Interviewer: The target is an archaeal sulfurtransferase TusA family protein: MVEVLDCKGMMCPMPIVQLAKKMRTMKVGDELELLSDDVGSREDVPSWCQRTGNQLVEAKESGGVFSYRIRKLK

The starting antibody Fv, with its heavy chain (HC) and light chain (LC) each numbered sequentially: VH: QVQLKESGPGLVAPSQSLSITCTVSGFSVTDYLDNWIRQPPGKGLEWLGMIDSKDKTAYNSALKSRLSITKDNSKSQVFLKMNSLQTDDTARYYCARRVFRYLSTTIGEYWGQGTLVTVSA VL: DIQMTQTTSSLSASLGDRVTISCRASHDIDVFLNWYQQKPDGTLKLLIYYADRLYSGVPSRFSGSGSGTDYSLTISNLEQEDVATYFCQQLDSLPFTFGGGTKLEIK

The two are predicted to dock like this:
């Protein structure tokens, strides 16, 4: 992915707060990879994408770390 | 029905430690976030800190050196400890539990009634 | 720390009125804001999360709005049970600070 936003070690709601802040600086069509070890992100990231109209391109988990690839659509 | 109840000492002398227990009942979800908040008499609310279901903690930096938040899942209890009490630590202390995070489709937030702690010589 | 300001510390209104309570953040908090109701007995409950999402079981006469640094809670058709103090809280940055509160009374 083009840019990685590393939120490992952060508790809810901080990964989503950081995601929202980073997305405001991005251009439509850009992608980022969000890393989190917060279990709540499994629900929060898809919900955030749906509510904001951005695309969750891929979600993966390995070794307790969740990786979300997100494309800015708006 | 989910309920939270704080249990604390009521009256504590200055320089002593405060221990408050938040007991959670009627609860069956796996992912949650517990917060501690206090309110001095006649004043506003101050966020103290939080602990999640994975034992990660965060504290109000102004109080961090004196605070410890822990939990015992087998008893459904969350604990607040505050050292070196002063009279301005007199407040009503609340616990609150957020379930499924505030951005999920099944969000819940539950508050205890609060327990008054008075720090007085 | 982000300072949350509720410039109106108390207000008085009549039953059936529509009131708006304001909350201003010292920095952009990107809609990461909750509204709480504290009844006179000290009981606290969530009303609004994510600036404008109505919490389950809260009457629809409550609504939230705003973005950036300026946020509002609106209560339509005031009822006696709405006598309370209302607090905003930002969840953008630690520590998760509250506004000073707005006490609502019914004439």
């Amino acid at each position: 992915m083009v840019e990685v936003l590393d939120c490992k070690g952060m508790m809810c709601p901080m990964p989503i707060v950081q995601l929202a802040k980073k997305m405001r600086t991005m251009k439509v069509g850009d992608e980022l990879e969000l890393l989190s070890d917060d279990v709540g992100s499994r629900e929060d990231v898809p919900s955030w994408c749906q509510r904001t109209g951005n695309q969750l391109v891929e979600a993966k988990e390995s070794g307790g770390v969740f990786s979300y690839r997100i494309r800015k659509l708006k | 029905q989910v309920q939270l109840k704080e249990s604390g000492p009521g009256l504590v002398a200055p320089s002593q430690s405060l221990s408050i227990t938040c007991t959670v009942s009627g609860f069956s979800v796996t992912d949650y976030l517990d917060n501690w908040i206090r309110q001095p008499p006649g004043k506003g609310l101050e966020w103290l800190g939080m602990i999640d279901s994975k034992d990660k903690t965060a504290y109000n930096s102004a109080l961090k050196s004196r605070l410890s938040i822990t939990k015992d899942n087998s008893k459904s209890q969350v604990f607040l400890k505050m050292n070196s009490l002063q009279t301005d630590d007199t407040a009503r202390y609340y616990c609150a539990r957020r379930v499924f995070r505030y951005l999920s489709t099944t969000i819940g937030e539950y508050w205890g009634q609060g327990t008054l702690v008075t720090v007085s010589a | 720390d982000i300072q949350m300001t509720q410039t109106t510390s108390s207000l008085s209104a009549s039953l059936g009125d529509r009131v708006t309570i304001s909350c201003r953040a010292s920095h952009d908090i990107d809609v990461f804001l909750n509204w709480y109701q504290q009844k006179p007995d000290g009981t606290l409950k969530l009303l609004i999360y994510y600036a404008d999402r109505l919490y389950s079981g809260v009457p629809s006469r409550f609504s939230g709005s705003g973005s950036g640094t300026d946020y509002s809670l609106t209560i339509s058709n005031l009822e006696q049970e709405d006598v309370a103090t209302y607090f905003c809280q930002q969840l953008d940055s630690l520590p998760f600070t509250f506004g000073g509160g707005t006490k609502l009374e019914i004439k």

Designer: All structures and binding outcomes here are computed, not measured.

Interviewer: Suppose HC Lys54Arg + HC Thr106Lys + LC Asp92Tyr were present. Would this be a poorer binder?

Designer: No, a better one is predicted, and it becomes the reference. In CDR-L3, LC Tyr92 trades a salt bridge to target Lys21 for packing against Val17 and Lys21, a greasy helix surface that plausibly suits a ring. HC Arg54 keeps the hydrogen bond to target Asp37's backbone, and HC Lys106 makes no lasting contact. Unedited HC Leu103 also gains contacts, so credit is hard to assign.

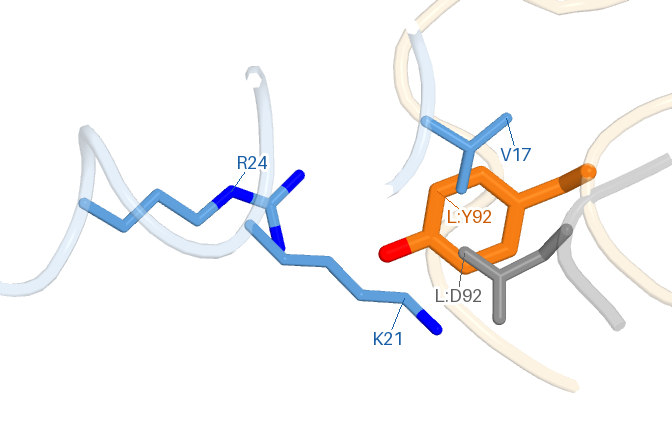
LC Asp92Tyr near target Val17, Lys21 and Arg24, with the old side chain gray, the new orange and the target blue. In every panel, a dashed line is a polar contact in that particular model; the text counts only contacts that most of the models share.

Interviewer: How would binding shift with HC Arg54Tyr + HC Arg101Ser + HC Leu103Val + LC Asp30Trp?

Designer: It would likely weaken sharply, so the reference stays. The edits remove salt bridges from HC Arg101 to target Asp38 and LC Asp30 to target Arg24. That may matter, but the variant cannot be placed reliably enough to read new contacts.

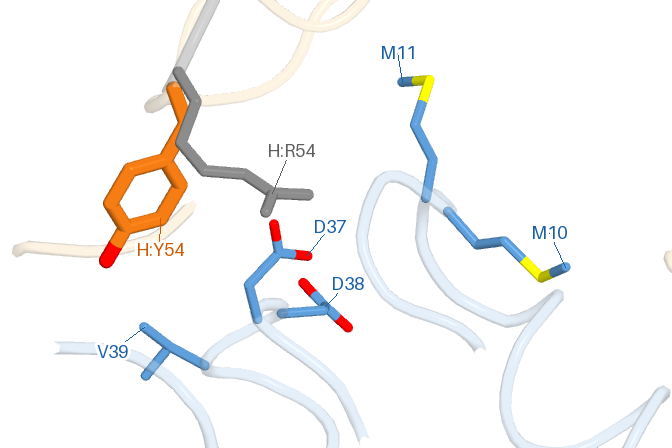
HC Arg54Tyr overlaid on the earlier pose, near target Met11, Asp37 and Asp38.

Interviewer: Tell me what HC Thr57Val + HC Ala58Pro + HC Leu103Tyr + LC Asp30Leu does to affinity.

Designer: It lowers predicted affinity. HC Tyr103 loses leucine's contacts with target Ile16, Asp44, Ser47 and Trp48. LC Leu30 still touches target Arg24 but cannot pair with its charge. These losses apparently outweigh HC Pro58 settling against target Met11.

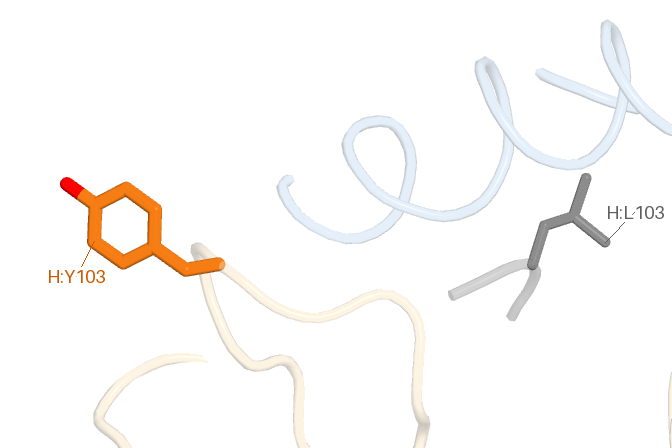
HC Leu103Tyr, with the old binder overlaid on the new pose and no target residue close enough to draw.

Interviewer: How should HC Asp52Gln + LC Tyr92Leu + LC Phe96Val rank?

Designer: Below the reference in predicted binding. The pose shifts, and HC Gln52 leaves target Met11 to hydrogen-bond with Asp38. LC Leu92 only grazes the target, and LC Val96 loses the ring's contact with target Pro13 and Met14. Smaller side chains probably leave that nonpolar patch underfilled.

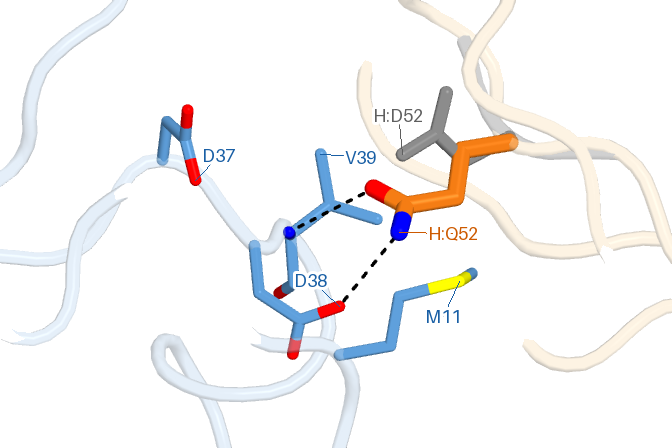
HC Asp52Gln near target Met11, Asp38 and Val39, with the old binder overlaid on the new pose.

Interviewer: After HC Thr105Ile + LC Val31Asp, does the binder attach better?

Designer: Yes, it is predicted to, and this is the new reference. In CDR-L1, valine hardly reaches target Arg51, whereas LC Asp31 forms a salt bridge with it. Charge pairing is the likely explanation, since HC Ile105 has no stable contact here, though neither edit is tested alone.

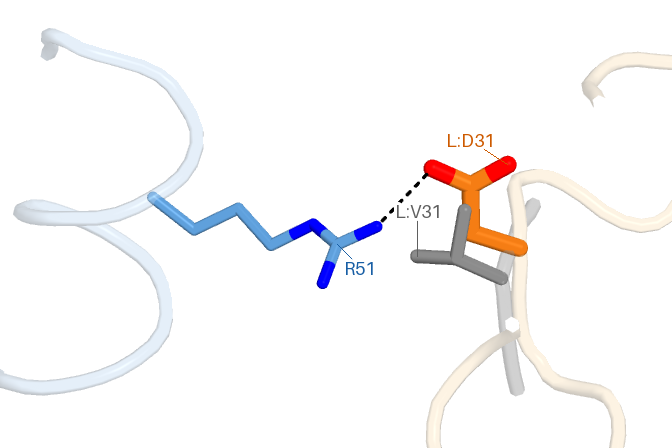
LC Val31Asp beside target Arg51.

Interviewer: Suppose HC Asp52Asn + HC Arg54Lys + HC Arg101Thr + HC Leu103Gly were present. Would binding be poorer?

Designer: Yes, far poorer in the prediction. HC Lys54 lacks arginine's salt bridges to target Asp37 and Asp38. HC Thr101 lets go of target Val39 and Gly40, and HC Gly103 loses Asp44, Ser47 and Trp48. CDR-H3 seems to give up its hold without finding another.

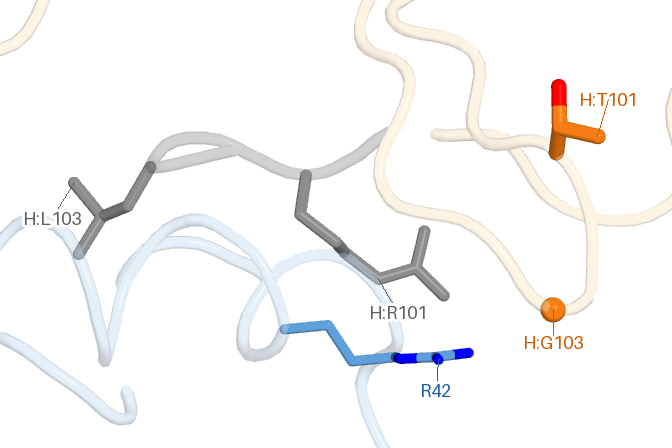
HC Leu103Gly + HC Arg101Thr near target Arg42, with the old binder overlaid on the new pose.

Interviewer: How would binding shift with HC Ser104His + LC Ile29Gln + LC Asp31Ser + LC Asp52Tyr?

Designer: It would probably weaken greatly. Both replaced aspartates form salt bridges with target Arg51 in the reference. LC Ser31 loses contact, and LC Tyr52 offers a hydrogen bond and packing but no charge. HC His104 also touches target Glu43 without serine's hydrogen bond.

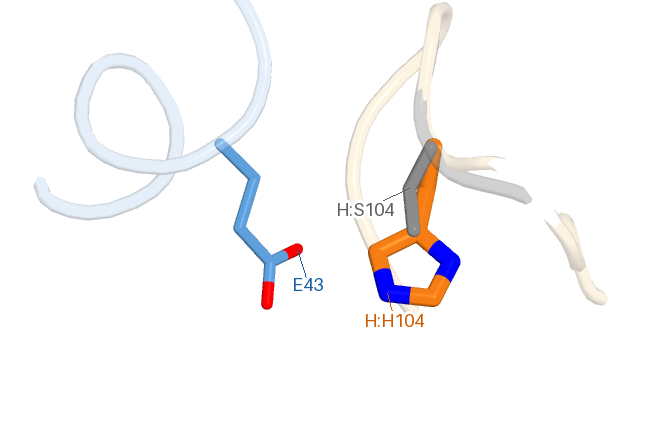
HC Ser104His beside target Glu43.

Interviewer: Tell me what HC Val29Ser + HC Asp52Asn + HC Tyr102Pro + HC Ile107Arg does to affinity.

Designer: It raises predicted affinity, and all four carry forward. HC Pro102 rests against target Arg42, whereas tyrosine touches Pro13, and unedited HC Arg98 gains a salt bridge to target Glu43. Proline may reshape CDR-H3 to suit that helix. HC Asn52 stays on target Met11, HC Arg107 only brushes Glu43, and HC Ser29 stays clear. The gain comes despite HC Arg54 releasing target Asp37.

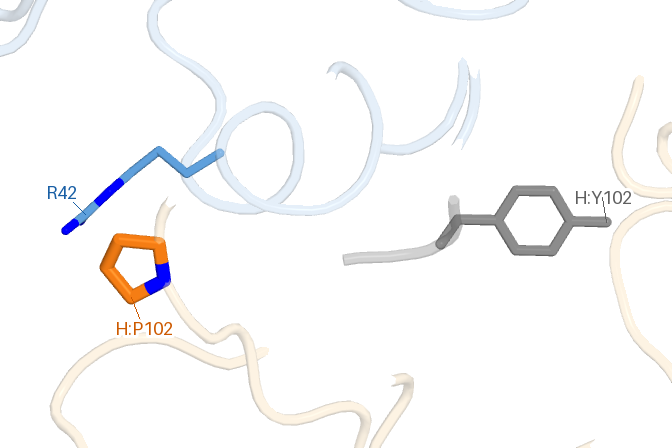
HC Tyr102Pro near target Arg42, with the old binder overlaid on the new pose.

Interviewer: Where does HC Tyr32Asn + HC Phe100Tyr + LC Arg53Gln + LC Tyr92Trp rank?

Designer: Its predicted binding falls below the reference. HC Tyr100 keeps target Val39 and Gly40 but loses Cys12 and Glu43, and HC Arg98's bridge to Glu43 goes. LC Gln53 removes a like-charge pairing with target Arg51, but also a hydrogen bond to its backbone. LC Trp92 adds contact with target Ala20 without rescuing the set.

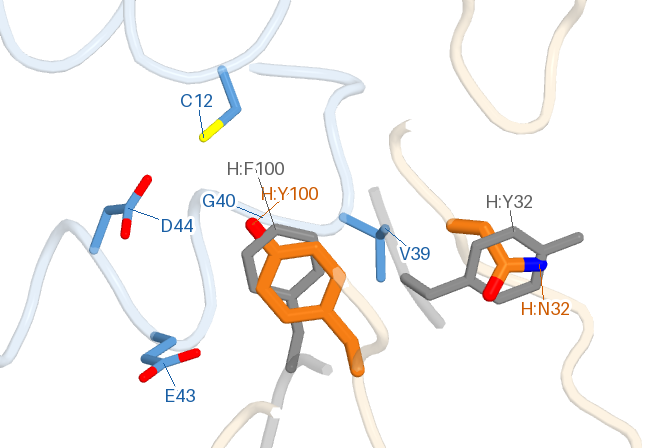
HC Phe100Tyr + HC Tyr32Asn near target Cys12, Val39, Gly40 and Glu43.

Interviewer: Does it attach better after HC Thr57Leu + LC Tyr49Trp + LC Tyr50His + LC Tyr92Arg?

Designer: No, it is expected to attach much less well. LC Arg92 keeps target Val17 but loses Lys21, perhaps through charge repulsion. The other edited positions keep their contacts, including LC His50 with target Arg51, so the size of the drop is only partly explained.

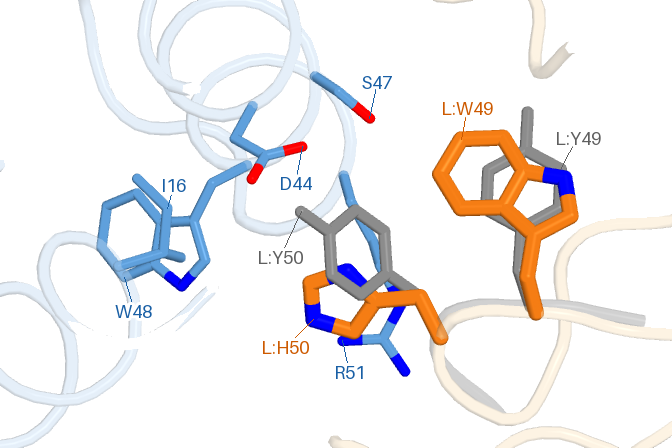
LC Tyr50His + LC Tyr49Trp near target Ser47, Trp48 and Arg51.

Interviewer: Suppose HC Ser53Asp + HC Arg54Phe + HC Lys56Ala + LC Asp31Thr were present. Would it bind more poorly?

Designer: Yes, much more poorly, by prediction. LC Thr31 only hydrogen-bonds to target Arg51, and LC Asp52's bridge also goes, leaving that charge unpaired. In CDR-H2, HC Ala56 cannot make lysine's hydrogen bond to target Gly9's backbone, while HC Phe54 retains contact with target Val39.

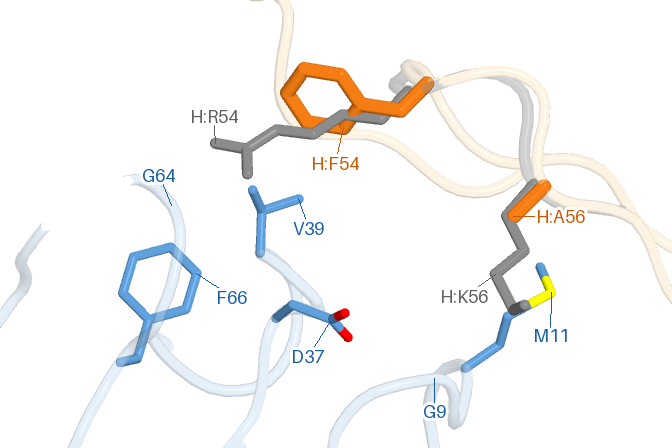
HC Lys56Ala + HC Arg54Phe near target Gly9, Met11 and Val39.

Interviewer: How would binding shift with HC Asp31Asn + HC Pro102Ser?

Designer: It would likely weaken severely. Both positions release target Arg42: HC Asn31, in CDR-H1, lacks aspartate's salt bridge, and HC Ser102 lacks proline's packing. HC Arg107 takes over from HC Arg98 at target Glu43, apparently without compensating. This suggests target Arg42 is an anchor.

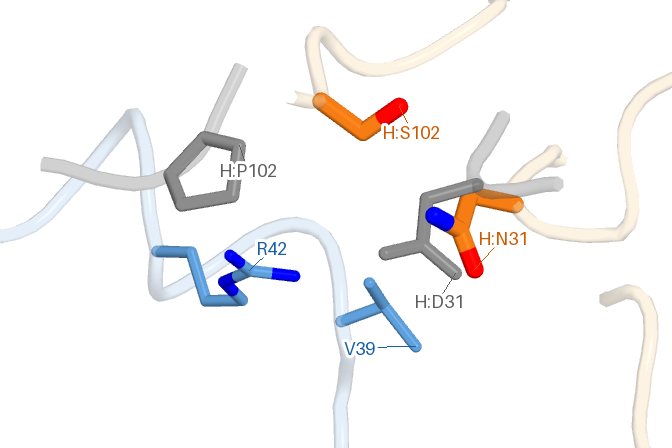
HC Asp31Asn + HC Pro102Ser near target Val39 and Arg42.

Interviewer: Tell me what HC Arg54Leu + LC Asp31Glu + LC Arg53Thr + LC Ser93Asp does to affinity.

Designer: It leaves predicted affinity about unchanged, so the reference stands. LC Glu31 preserves the salt bridge to target Arg51, and HC Leu54 still meets target Val39. LC Asp52's bridge goes, perhaps offset by removing LC Arg53's positive charge nearby.

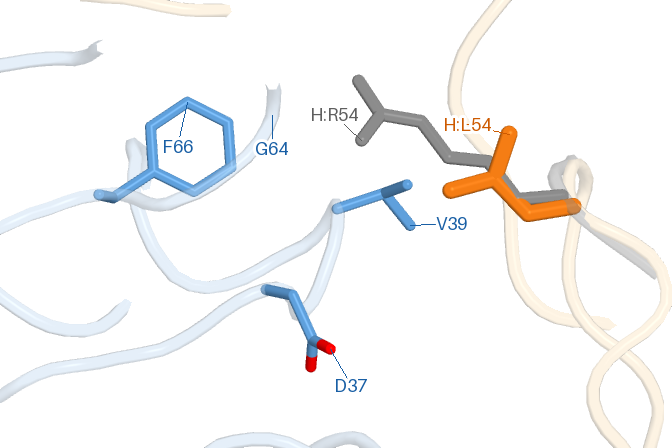
HC Arg54Leu near target Asp37, Val39 and Phe66.

Interviewer: How should HC Asp31Leu + HC Ile51Thr + LC Asp31Asn + LC Tyr92Ile rank?

Designer: Far below the reference in modelled binding. Neutral HC Leu31 and LC Asn31 forfeit the salt bridges to target Arg42 and Arg51, respectively. LC Ile92 reaches target Val17 but not Lys21. Any of these losses could contribute.

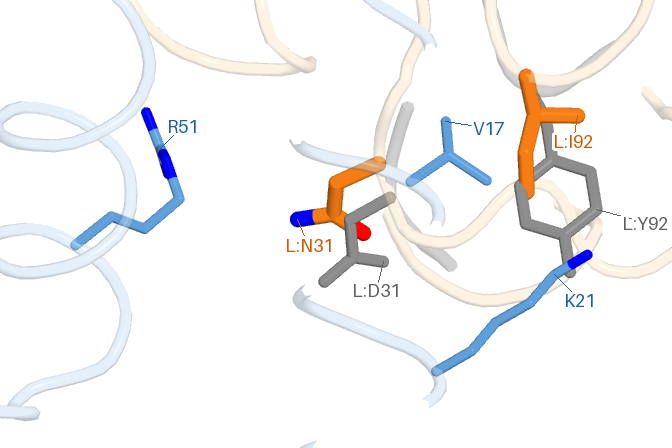
LC Tyr92Ile + LC Asp31Asn near target Val17, Lys21 and Arg51.

Interviewer: After HC Tyr32Thr + HC Asp55Gly + HC Leu103Gly + HC Gly108Lys, does it attach better?

Designer: Yes, the prediction improves, making this the reference. HC Leu103 has no lasting contact by this stage, and glycine forms a backbone-to-backbone hydrogen bond with target Arg42. In step 6 the same edit removes an engaged leucine, so its value probably depends on the loop around it. The other new residues stay off the target, while HC Arg54 regains target Asp37's backbone.

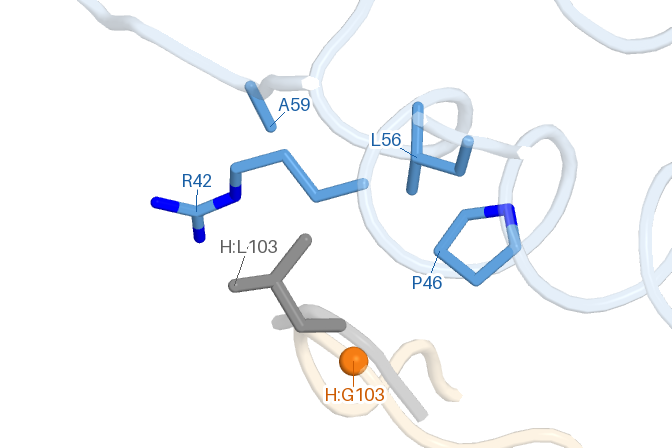
HC Leu103Gly near target Arg42 and Pro46.

Interviewer: Suppose HC Phe100Lys + LC Tyr50Thr were present. Would binding be poorer?

Designer: Yes, it is predicted to be far poorer. HC Lys100 bonds to target Gly40's backbone and Asp44, but the ring's packing against Cys12, Gly40 and Glu43 disappears. So do the bridges from HC Arg98 and HC Asp31, and LC Thr50 loses the backbone hydrogen bond to target Arg51. The new pairing seems to cost more than it brings.

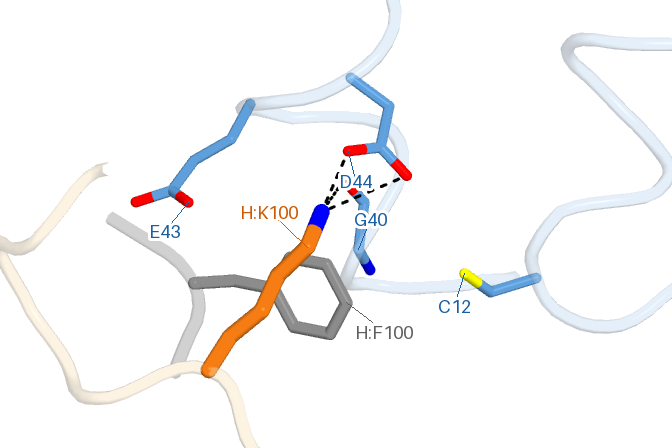
HC Phe100Lys near target Cys12, Gly40, Glu43 and Asp44.

Interviewer: How would binding shift with HC Asp31Trp + HC Lys56Leu + LC Phe96Trp?

Designer: It would probably weaken a great deal. LC Trp96 adds contact with target Cys12, and HC Leu56 touches target Gly9 as well as Met11. But HC Trp31 cannot pair with target Arg42, and HC Arg98 loses target Glu43 and Asp44. Extra bulk appears a poor exchange for those charges.

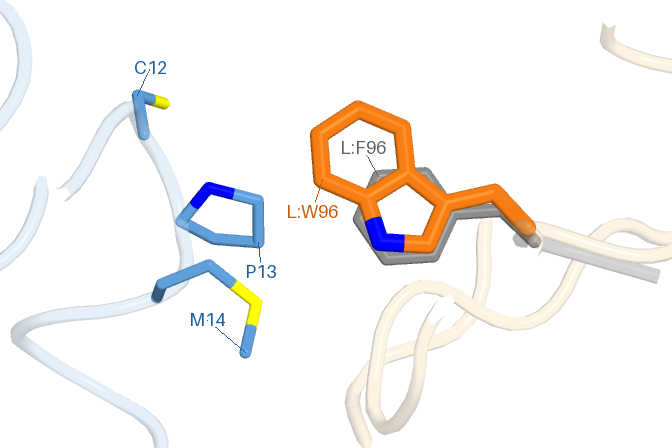
LC Phe96Trp near target Cys12, Pro13 and Met14.

Interviewer: Tell me what HC Ile51Tyr + HC Asn52Val + LC Leu91Trp + LC Tyr92Met does to affinity.

Designer: It lowers predicted affinity sharply. LC Trp91 gains packing against target Pro13 and Ile16, but LC Met92 loses target Lys21. LC Asp28's bridge to target Arg24 and LC Phe32's contact with target Ala20 also go, so the larger ring may displace its neighbours. HC Val52 stays on target Met11.

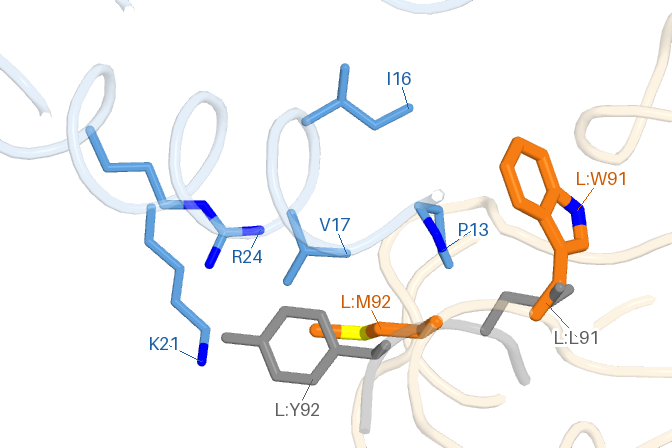
LC Tyr92Met + LC Leu91Trp near target Pro13, Ile16, Val17 and Lys21.

Interviewer: Which design comes out best?

Designer: The one combining steps 1, 5, 8 and 15, with a confidently modelled interface and far better predicted binding than the start: VH: QVQLKESGPGLVAPSQSLSITCTVSGFSSTDTLDNWIRQPPGKGLEWLGMINSRGKTAYNSALKSRLSITKDNSKSQVFLKMNSLQTDDTARYYCARRVFRPGSIKRKEYWGQGTLVTVSA VL: DIQMTQTTSSLSASLGDRVTISCRASHDIDDFLNWYQQKPDGTLKLLIYYADRLYSGVPSRFSGSGSGTDYSLTISNLEQEDVATYFCQQLYSLPFTFGGGTKLEIK

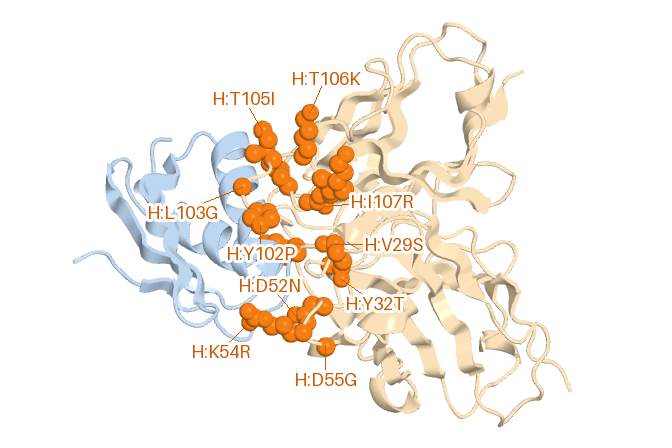
The final complex, with the target pale blue, the binder pale orange and side chains differing from the start as orange spheres.

Interviewer: What does this target want from a binder?

Designer: The predictions favor acids facing its arginines: HC Asp31 at target Arg42, LC Asp28 and Asp30 at target Arg24, and LC Asp31 and Asp52 at target Arg51. Glutamate appears tolerable at LC 31. In return, HC Arg98 pairs with target Glu43 and Asp44.

They also favor aromatic rings on the nonpolar surfaces: LC Phe32, Tyr92 and Phe96 along the target stretch from Pro13 to Lys21, and HC Phe100 over target Cys12 and Gly40. CDR-H2 covers target Met11, while HC Pro102 and Gly103 fit CDR-H3 against target Arg42.

They disfavor neutralizing those acids, swapping the rings for smaller or charged side chains, and adding bulk at the expense of existing salt bridges. Because the edits come in groups, each single-position preference remains an inference.